The starting design was a 75-residue minibinder modelled with its first two helices against a STAS/SEC14 domain-containing protein from Hymenobacter.

Target sequence: MLHKPRTMLPYVLLLSWPSLIIGYDTERNWLYTDWRGPQNQDTVQQGCEQMVIFLRAVGSCKILNDNTNVTVPWIEQGSVWVMDYLLPRLQAAGLHYLAWVYGPTHESWRSVNMTLALAKTDMELEAFPDVASACTWLLTKHCPRVTPTHGQRLPSRPLRSPWAPNRLKISF

Starting design: MEITIHIEDYQKDMQKLSLDEDFDEALAVLASALVNGELDGDVDNLRKLVREIEDKGFNATFDPDDLTIKISKKE

A model of the two together, with the target as the first chain:
């Protein structure tokens, strides 16, 4: 590695898009997602597909979902999409604990709070005003030993969601 | 539609894989290897990695002289 981005250590960089950085914290065993800049349906849905893939790949039960760098949140239909589409897929990938750090806008706070109020899931979802409090909360949680079916191929993914945008058009 | 992963400098190459959802299963295999410390210069680890990528339905070859893995879709 020629150089390492300035982030928490130890931190394994998995994805670096203009809208989203995903890393894995090897000491604390959680996926860290740093959403950056303006967000819309395309950036959120594509980024969340990557969250599901990487959570499964690293085998953690924890996500630190950081929205502090979001400048324009995706509001319309976002809470419903997260609740109905994303959370079940994260749960299937092994998620038990999601710490959601609020973005700076009132709309972000309303959207996150609505999602948490409406979610019907056995996962623990909590919102936090900053990364430090989110980390403290995640450190109190214990991952059960849940792994994919051992020695077997994961179920095939025959089709992408029909409303997921073509990622080849993401600007870098 | 061939992506080359340079083991000694893989981050830009993995970024290229992330642009095409058809490579998502290969990307997941690489990410798992990376976090487990198996994306290294160990030829045995890299040959196992290639087999795992092939098992997901890709063409994959390892060049031990260049420390590269070439991945393409079958078709």
């Amino acid at each position: 590695m020629l150089h390492k981005p300035r982030t928490m250590l130890p931190y394994v960089l998995l994805l670096s898009w203009p809208s989203l950085i995903i890393g894995y914290d090897t000491e604390r065993n959680w996926l860290y997602t740093d959403w950056r800049g303006p967000q819309n349906q395309d950036t959120v849905q594509q980024g969340c597909e990557q969250m599901v893939i990487f959570l499964r790949a690293v085998g953690s039960c924890k996500i630190l979902n950081d929205n502090t760098n979001v400048t324009v949140p995706w509001i319309e239909q976002g809470s419903v999409w997260v609740m109905d589409y994303l959370l079940p897929r994260l749960q299937a990938a092994g998620l038990h604990y999601l710490a959601w750090v609020y973005g700076p806008t009132h709309e972000s706070w309303r959207s996150v709070n609505m999602t948490l109020a409406l979610a019907k899931t056995d996962m623990e979802l909590e919102a936090f005003p900053d990364v430090a409090s989110a980390c403290t909360w995640l450190l109190t949680k214990h991952c059960p030993r849940v792994t994919p079916t051992h020695g077997q191929r994961l179920p095939s993914r025959p089709l992408r969601s029909p409303w997921a945008p073509n990622r080849l058009k993401i600007s870098f | 539609m061939e992506i080359t992963i340079h083991i000694e400098d893989y981050q830009k190459d993995m970024q290229k894989l992330s642009l095409d959802e058809d490579f998502d299963e290969a990307l997941a295999v690489l990410a798992s290897a990376l976090v487990n410390g198996e994306l290294d210069g160990d030829v045995d680890n890299l040959r196992k990695l290639v087999r795992e990528i092939e098992d997901k339905g890709f063409n994959a070859t390892f060049d031990p002289d260049d420390l590269t893995i070439k991945i393409s879709k079958k078709e």

On the binder's first helix, Gln11, Gln15 and Ser18 met the target strand at Leu13, Ser16 and Trp17. On the second, Asp24 formed a salt bridge with target Arg167, while Leu27, Ala31, Leu34 and Val35 covered a hydrophobic surface including target Phe54, Val12 and Val58. All structures and binding outcomes here were computed, and none was measured.

## Round 1: Positions 25 and 32

Mutating Glu25 to Gln and Ser32 to Gln made the design less likely to bind, by the model. Glu25 had rested against target Arg157, and Ser32 had grazed target Ala57. Losing a negative charge beside arginine may have hurt, but the variant had no reliable placement to examine.

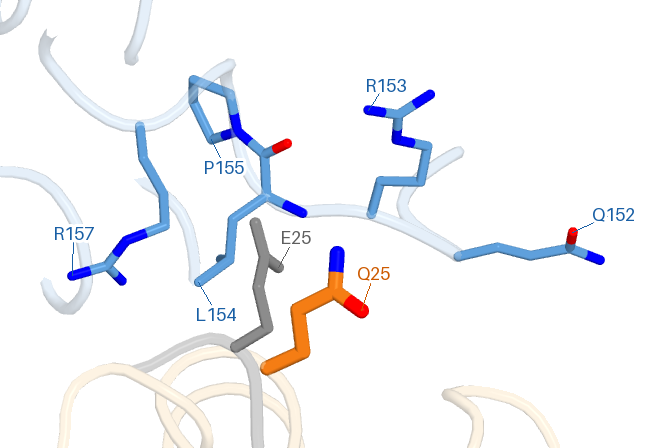
Glu25 to Gln near target Arg153 and Arg157, with the old side chain gray, the new one orange and target residues blue. Throughout, dashed lines are the polar contacts of just the one model drawn; a bond that most other predictions lack is treated as absent in the text.

## Round 2: Positions 18 and 24

Ser18 to Ala with Asp24 to Gly lowered the predicted chance of binding. The pair removed a hydroxyl that had hydrogen-bonded to target Trp17 and the carboxylate paired with target Arg167. Either loss could explain why the model could no longer place the binder confidently.

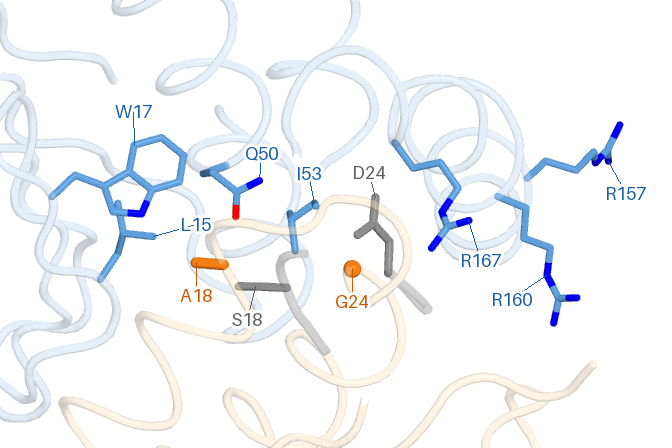
Ser18 to Ala and Asp24 to Gly, with target Trp17, Ile53 and Arg167.

## Round 3: Positions 31 and 32

With Ala31 to Leu and Ser32 to Met, the model judged binding less likely. The original small residues had faced target Phe54 and Ala57. Larger ones may have crowded that helix, although the new arrangement was uncertain.

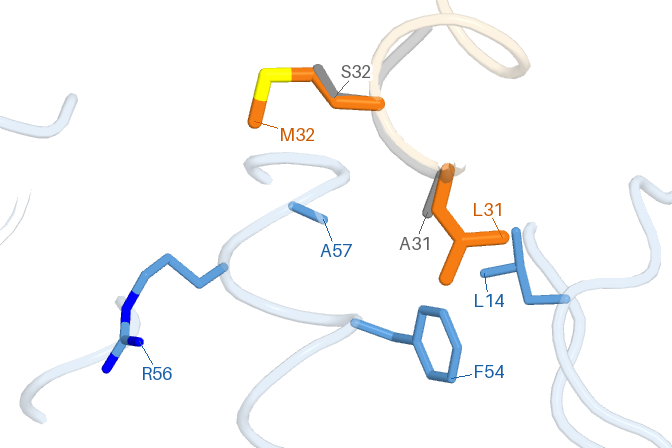
Ala31 to Leu and Ser32 to Met on the earlier pose, near target Phe54 and Ala57.

## Round 4: Positions 7 and 10

Ile7 to Ala and Tyr10 to Ala produced a design far more likely to bind, by the model, and it became the running best. Neither position touched the target consistently, before or after. The binder shifted, however, giving Glu25 a salt bridge to target Arg56 and bringing Val35 against target Val12. The benefit was presumably indirect.

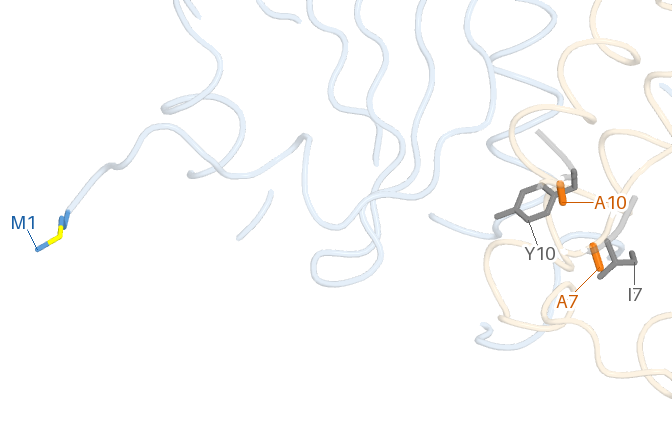
Ile7 to Ala and Tyr10 to Ala, with target Met1.

## Round 5: Position 28

Ala28 to Val raised the predicted likelihood of binding and was carried forward. Alanine had only brushed target Ile53 and Ala57, whereas valine packed against Ala57, probably filling a shallow gap with its extra methyl groups. Binder Gln15 also settled against target Ser16.

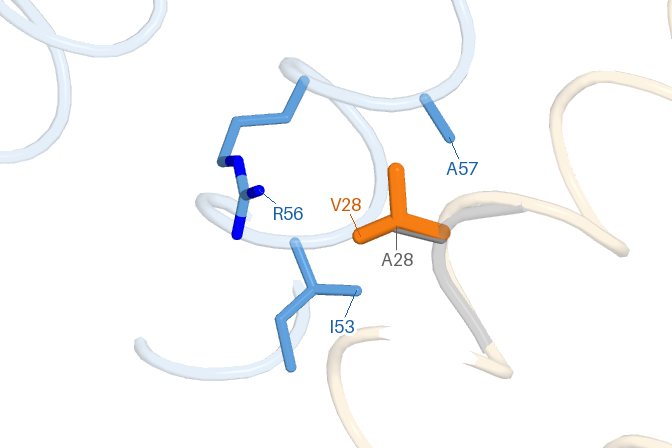
Ala28 to Val, with the old binder on the new pose, near target Ile53 and Ala57.

## Round 6: Positions 9 and 31

The model rated Asp9 to Leu with Ala31 to Tyr far less likely to bind. Asp9 had made no lasting contact, but Ala31 had lain against target Phe54, where an aromatic ring may not have fitted. No dependable pose emerged to confirm this.

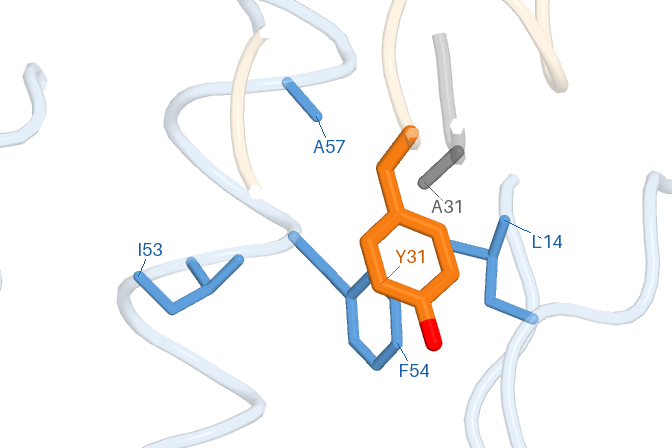
Ala31 to Tyr beside target Leu14 and Phe54.

## Round 7: Position 15

Gln15 to Ser made predicted binding far less likely. Glutamine had packed against target Ser16, while serine only skimmed Ser16 and Trp17. The binder moved, and its Ser18 lost a hydrogen bond that the running best made to target Gln50. Glutamine's length probably helped hold the first helix in place.

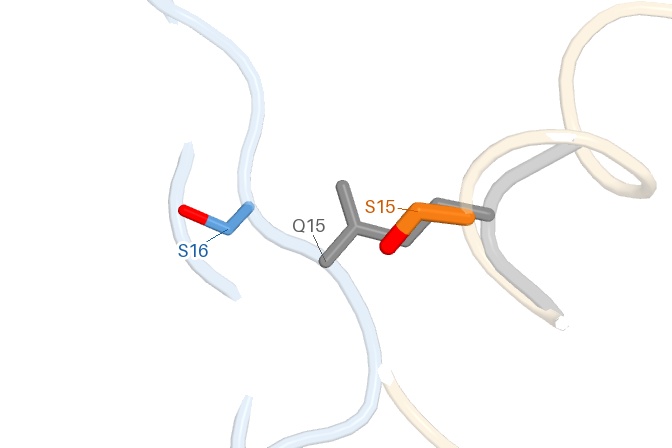
Gln15 to Ser, with the old binder on the new pose, beside target Ser16.

## Round 8: Positions 10 and 45

After Ala10 to Leu and Asn45 to Phe, the design was less likely to bind, by the model. Neither position had a steady target contact in either form, so direct contacts did not explain the result. The pose shifted, bringing binder Met14 against target Leu14 but loosening Gln15 from target Ser16.

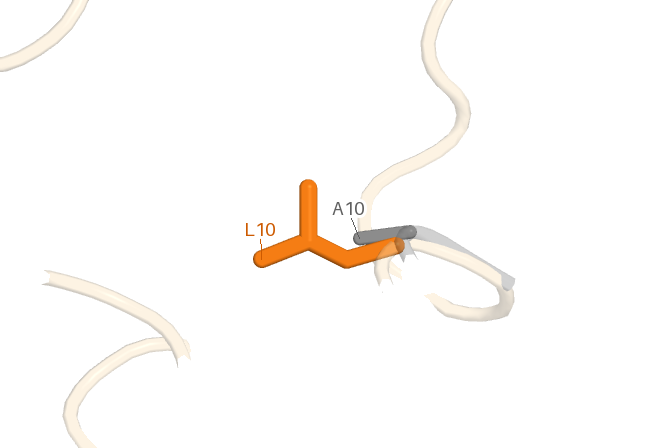
Ala10 to Leu, with the old binder on the new pose and no target residue near enough to draw.

## Round 9: Positions 11 and 36

Gln11 to Asn and Asn36 to Trp reduced the modelled chance of binding. The shorter amide hardly reached target Leu13, against which glutamine had packed, and tryptophan added only a glancing contact with target Val58. As the binder shifted, Val35 left target Val12 and Val58, probably a poor exchange of hydrophobic contact.

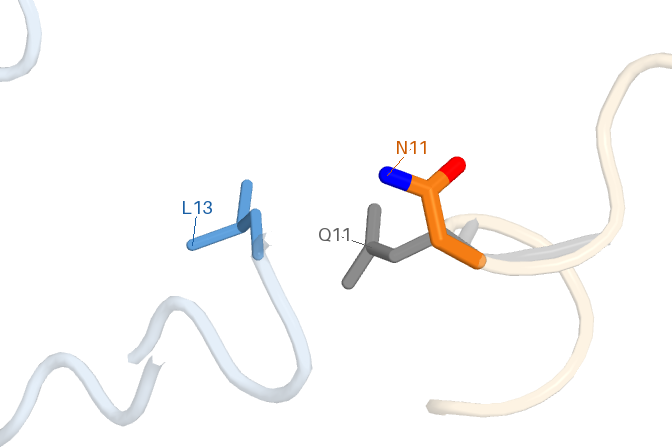
Gln11 to Asn, with the old binder on the new pose, beside target Leu13.

## Round 10: Positions 31 and 36

Binding became far less likely in the model with Ala31 to Ile and Asn36 to Asp. Isoleucine reached target Leu14 and Ala57 as well as Phe54, while position 36 stayed clear of the target. Yet the binder moved: Ser32 lost its packing and hydrogen bond to target Ala57, and Gln15 its packing on target Ser16. The added bulk may have wedged the surfaces apart.

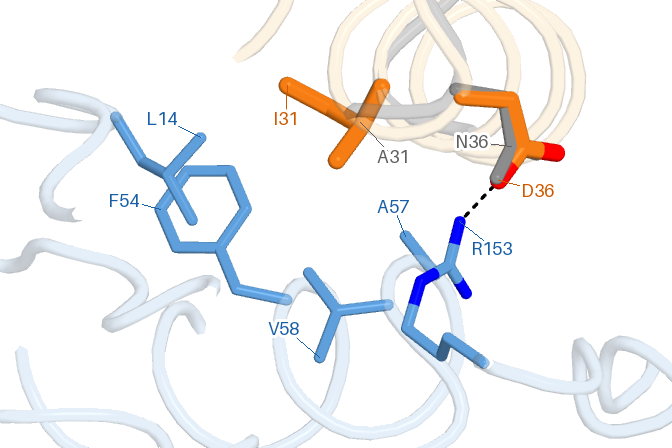
Ala31 to Ile and Asn36 to Asp, with the old binder on the new pose, near target Phe54, Ala57 and Val58.

## Round 11: Positions 8 and 28

Glu8 to Tyr with Val28 back to Ala was far less likely to bind, by the model. Glu8 had no regular partner, whereas Val28 had packed against target Ala57. The variant could not be placed reliably. Losing valine plausibly contributed, given round 5, but tyrosine may have too.

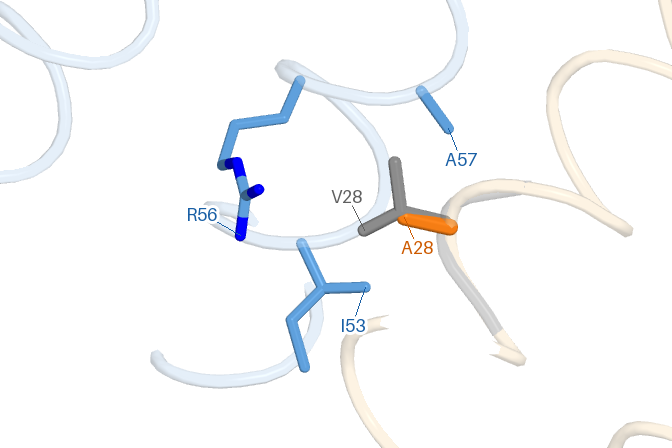
Val28 to Ala on the earlier pose, near target Ile53 and Ala57.

## Round 12: Positions 9 and 15

Asp9 to Asn and Gln15 to Ser sharply lowered the predicted likelihood of binding. Position 9 remained without a steady contact. This time serine packed against target Leu13, Leu15 and Ser16, and new hydrogen bonds formed along that strand. However, binder Ser18 and Ser32 lost theirs to target Gln50 and Ala57. As in round 7, serine seemed to favor a different pose, at a cost elsewhere.

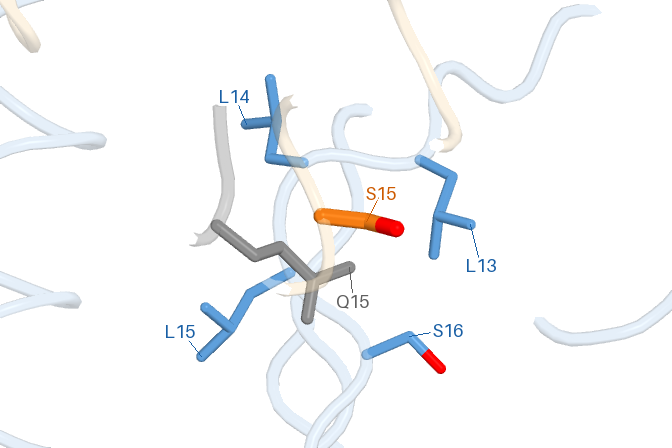
Gln15 to Ser, with the old binder on the new pose, along target Leu13 to Ser16.

## Round 13: Position 56

Mutating binder Lys56 to Ala left the design about as likely to bind, by the model, and the running best was retained. Neither side chain at this third-helix position engaged the target.

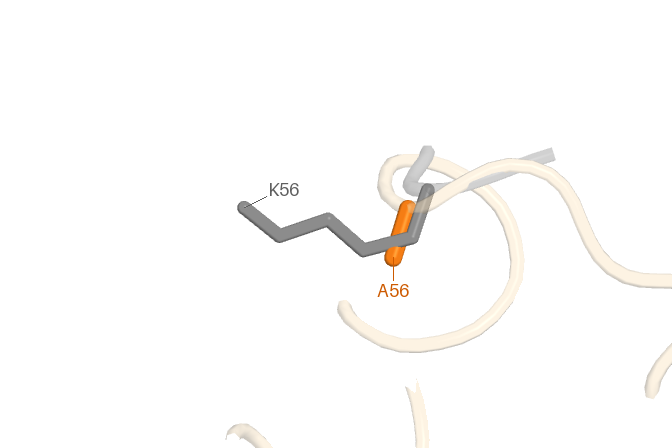
Lys56 to Ala, with the old binder on the new pose and no target residue near enough to draw.

## Round 14: Positions 11 and 31

Gln11 to Thr with Ala31 to Gly was predicted to be more likely to bind and became the running best. Threonine kept the packing on target Leu13, hydrogen-bonded to its backbone and reached target Leu14. Glycine made only faint contact with target Phe54, which binder Met14 now met in place of Leu27, and Val28 gained target Arg56. A short hydroxyl side chain may have suited the strand, and glycine may have allowed a closer approach, but neither was tested alone.

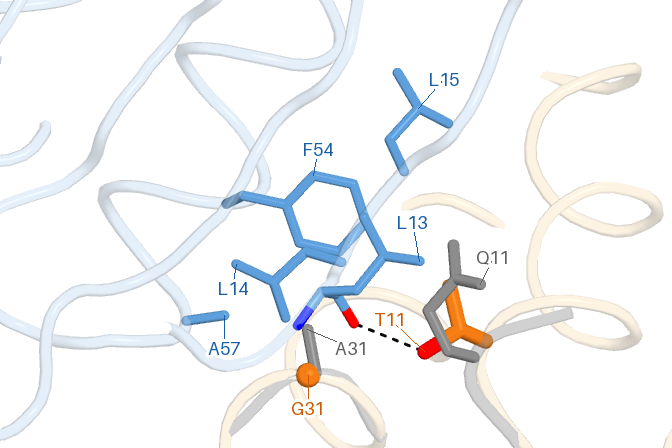
Gln11 to Thr and Ala31 to Gly, with the old binder on the new pose, near target Leu13 and Phe54.

## Round 15: Positions 21 and 34

The model found binding far less likely after Glu21 to Leu and Leu34 to Phe. Glu21 had lightly touched target Arg167, and Leu34 had packed against target Val12. Lost charge or an oversized ring could have been responsible, but the pose was too uncertain to tell.

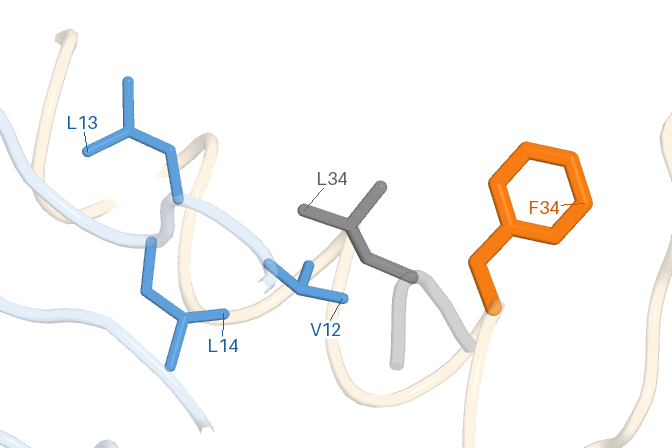
Leu34 to Phe on the earlier pose, beside target Val12 and Leu14.

## Round 16: Position 24

Asp24 to Gly, on its own, left the design far less likely to bind, by the model. Aspartate had packed against target Ile53 and formed the salt bridge with target Arg167. Glycine lost the bridge and scarcely met Ile53, and binder Leu19 came away from target Ile170. Asp24 thus appeared to anchor this region, although glycine may also have weakened the helix.

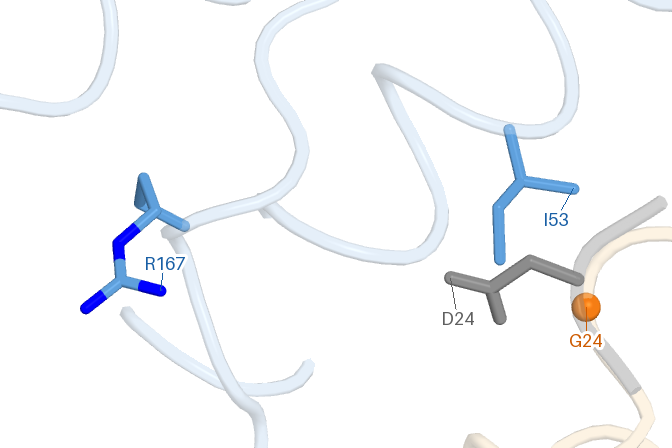
Asp24 to Gly beside target Ile53 and Arg167.

## What the predictions favored

The best design overall came from round 14 and carried Ala7, Ala10, Thr11, Val28 and Gly31. It had a confidently modelled interface and was predicted to be far more likely to bind than the start.

Final design: MEITIHAEDATKDMQKLSLDEDFDEALVVLGSALVNGELDGDVDNLRKLVREIEDKGFNATFDPDDLTIKISKKE

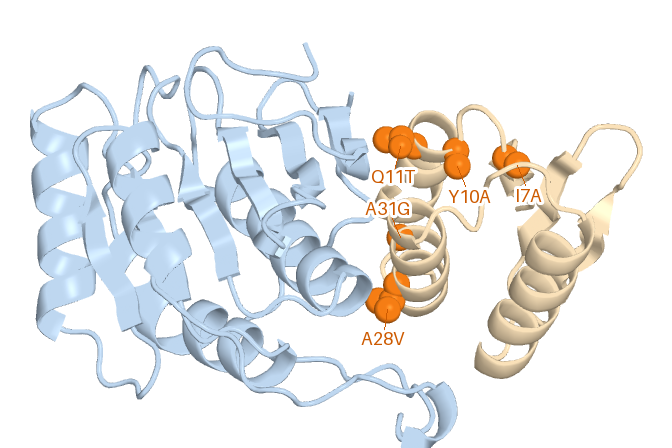
The final complex, with the target pale blue, the binder pale orange and side chains that differ from the start as orange spheres.

Along the target strand, the predictions favored binder Thr11 and Gln15, which hydrogen-bonded to the backbone of Leu13 and Ser16. Acidic Asp24 and Glu25 complemented target Arg167 and Arg56, while Ser18 and Ser32 hydrogen-bonded to target Gln50 and Ala57. Hydrophobic packing came from Val28 on target Ala57, Met14 on Phe54, Leu19 on Ile170 and Phe172, Leu27 on Ile53, and Leu34 and Val35 around Val12. Single mutations supported Gln15, Asp24 and Val28 most directly.

The predictions argued against shortening Gln15 to serine or removing the Asp24 side chain. Paired mutations also suggested keeping alanine at positions 7 and 10 and avoiding bulk at 31, 32 and 34, especially at 31, where only glycine or alanine appeared in the favored designs.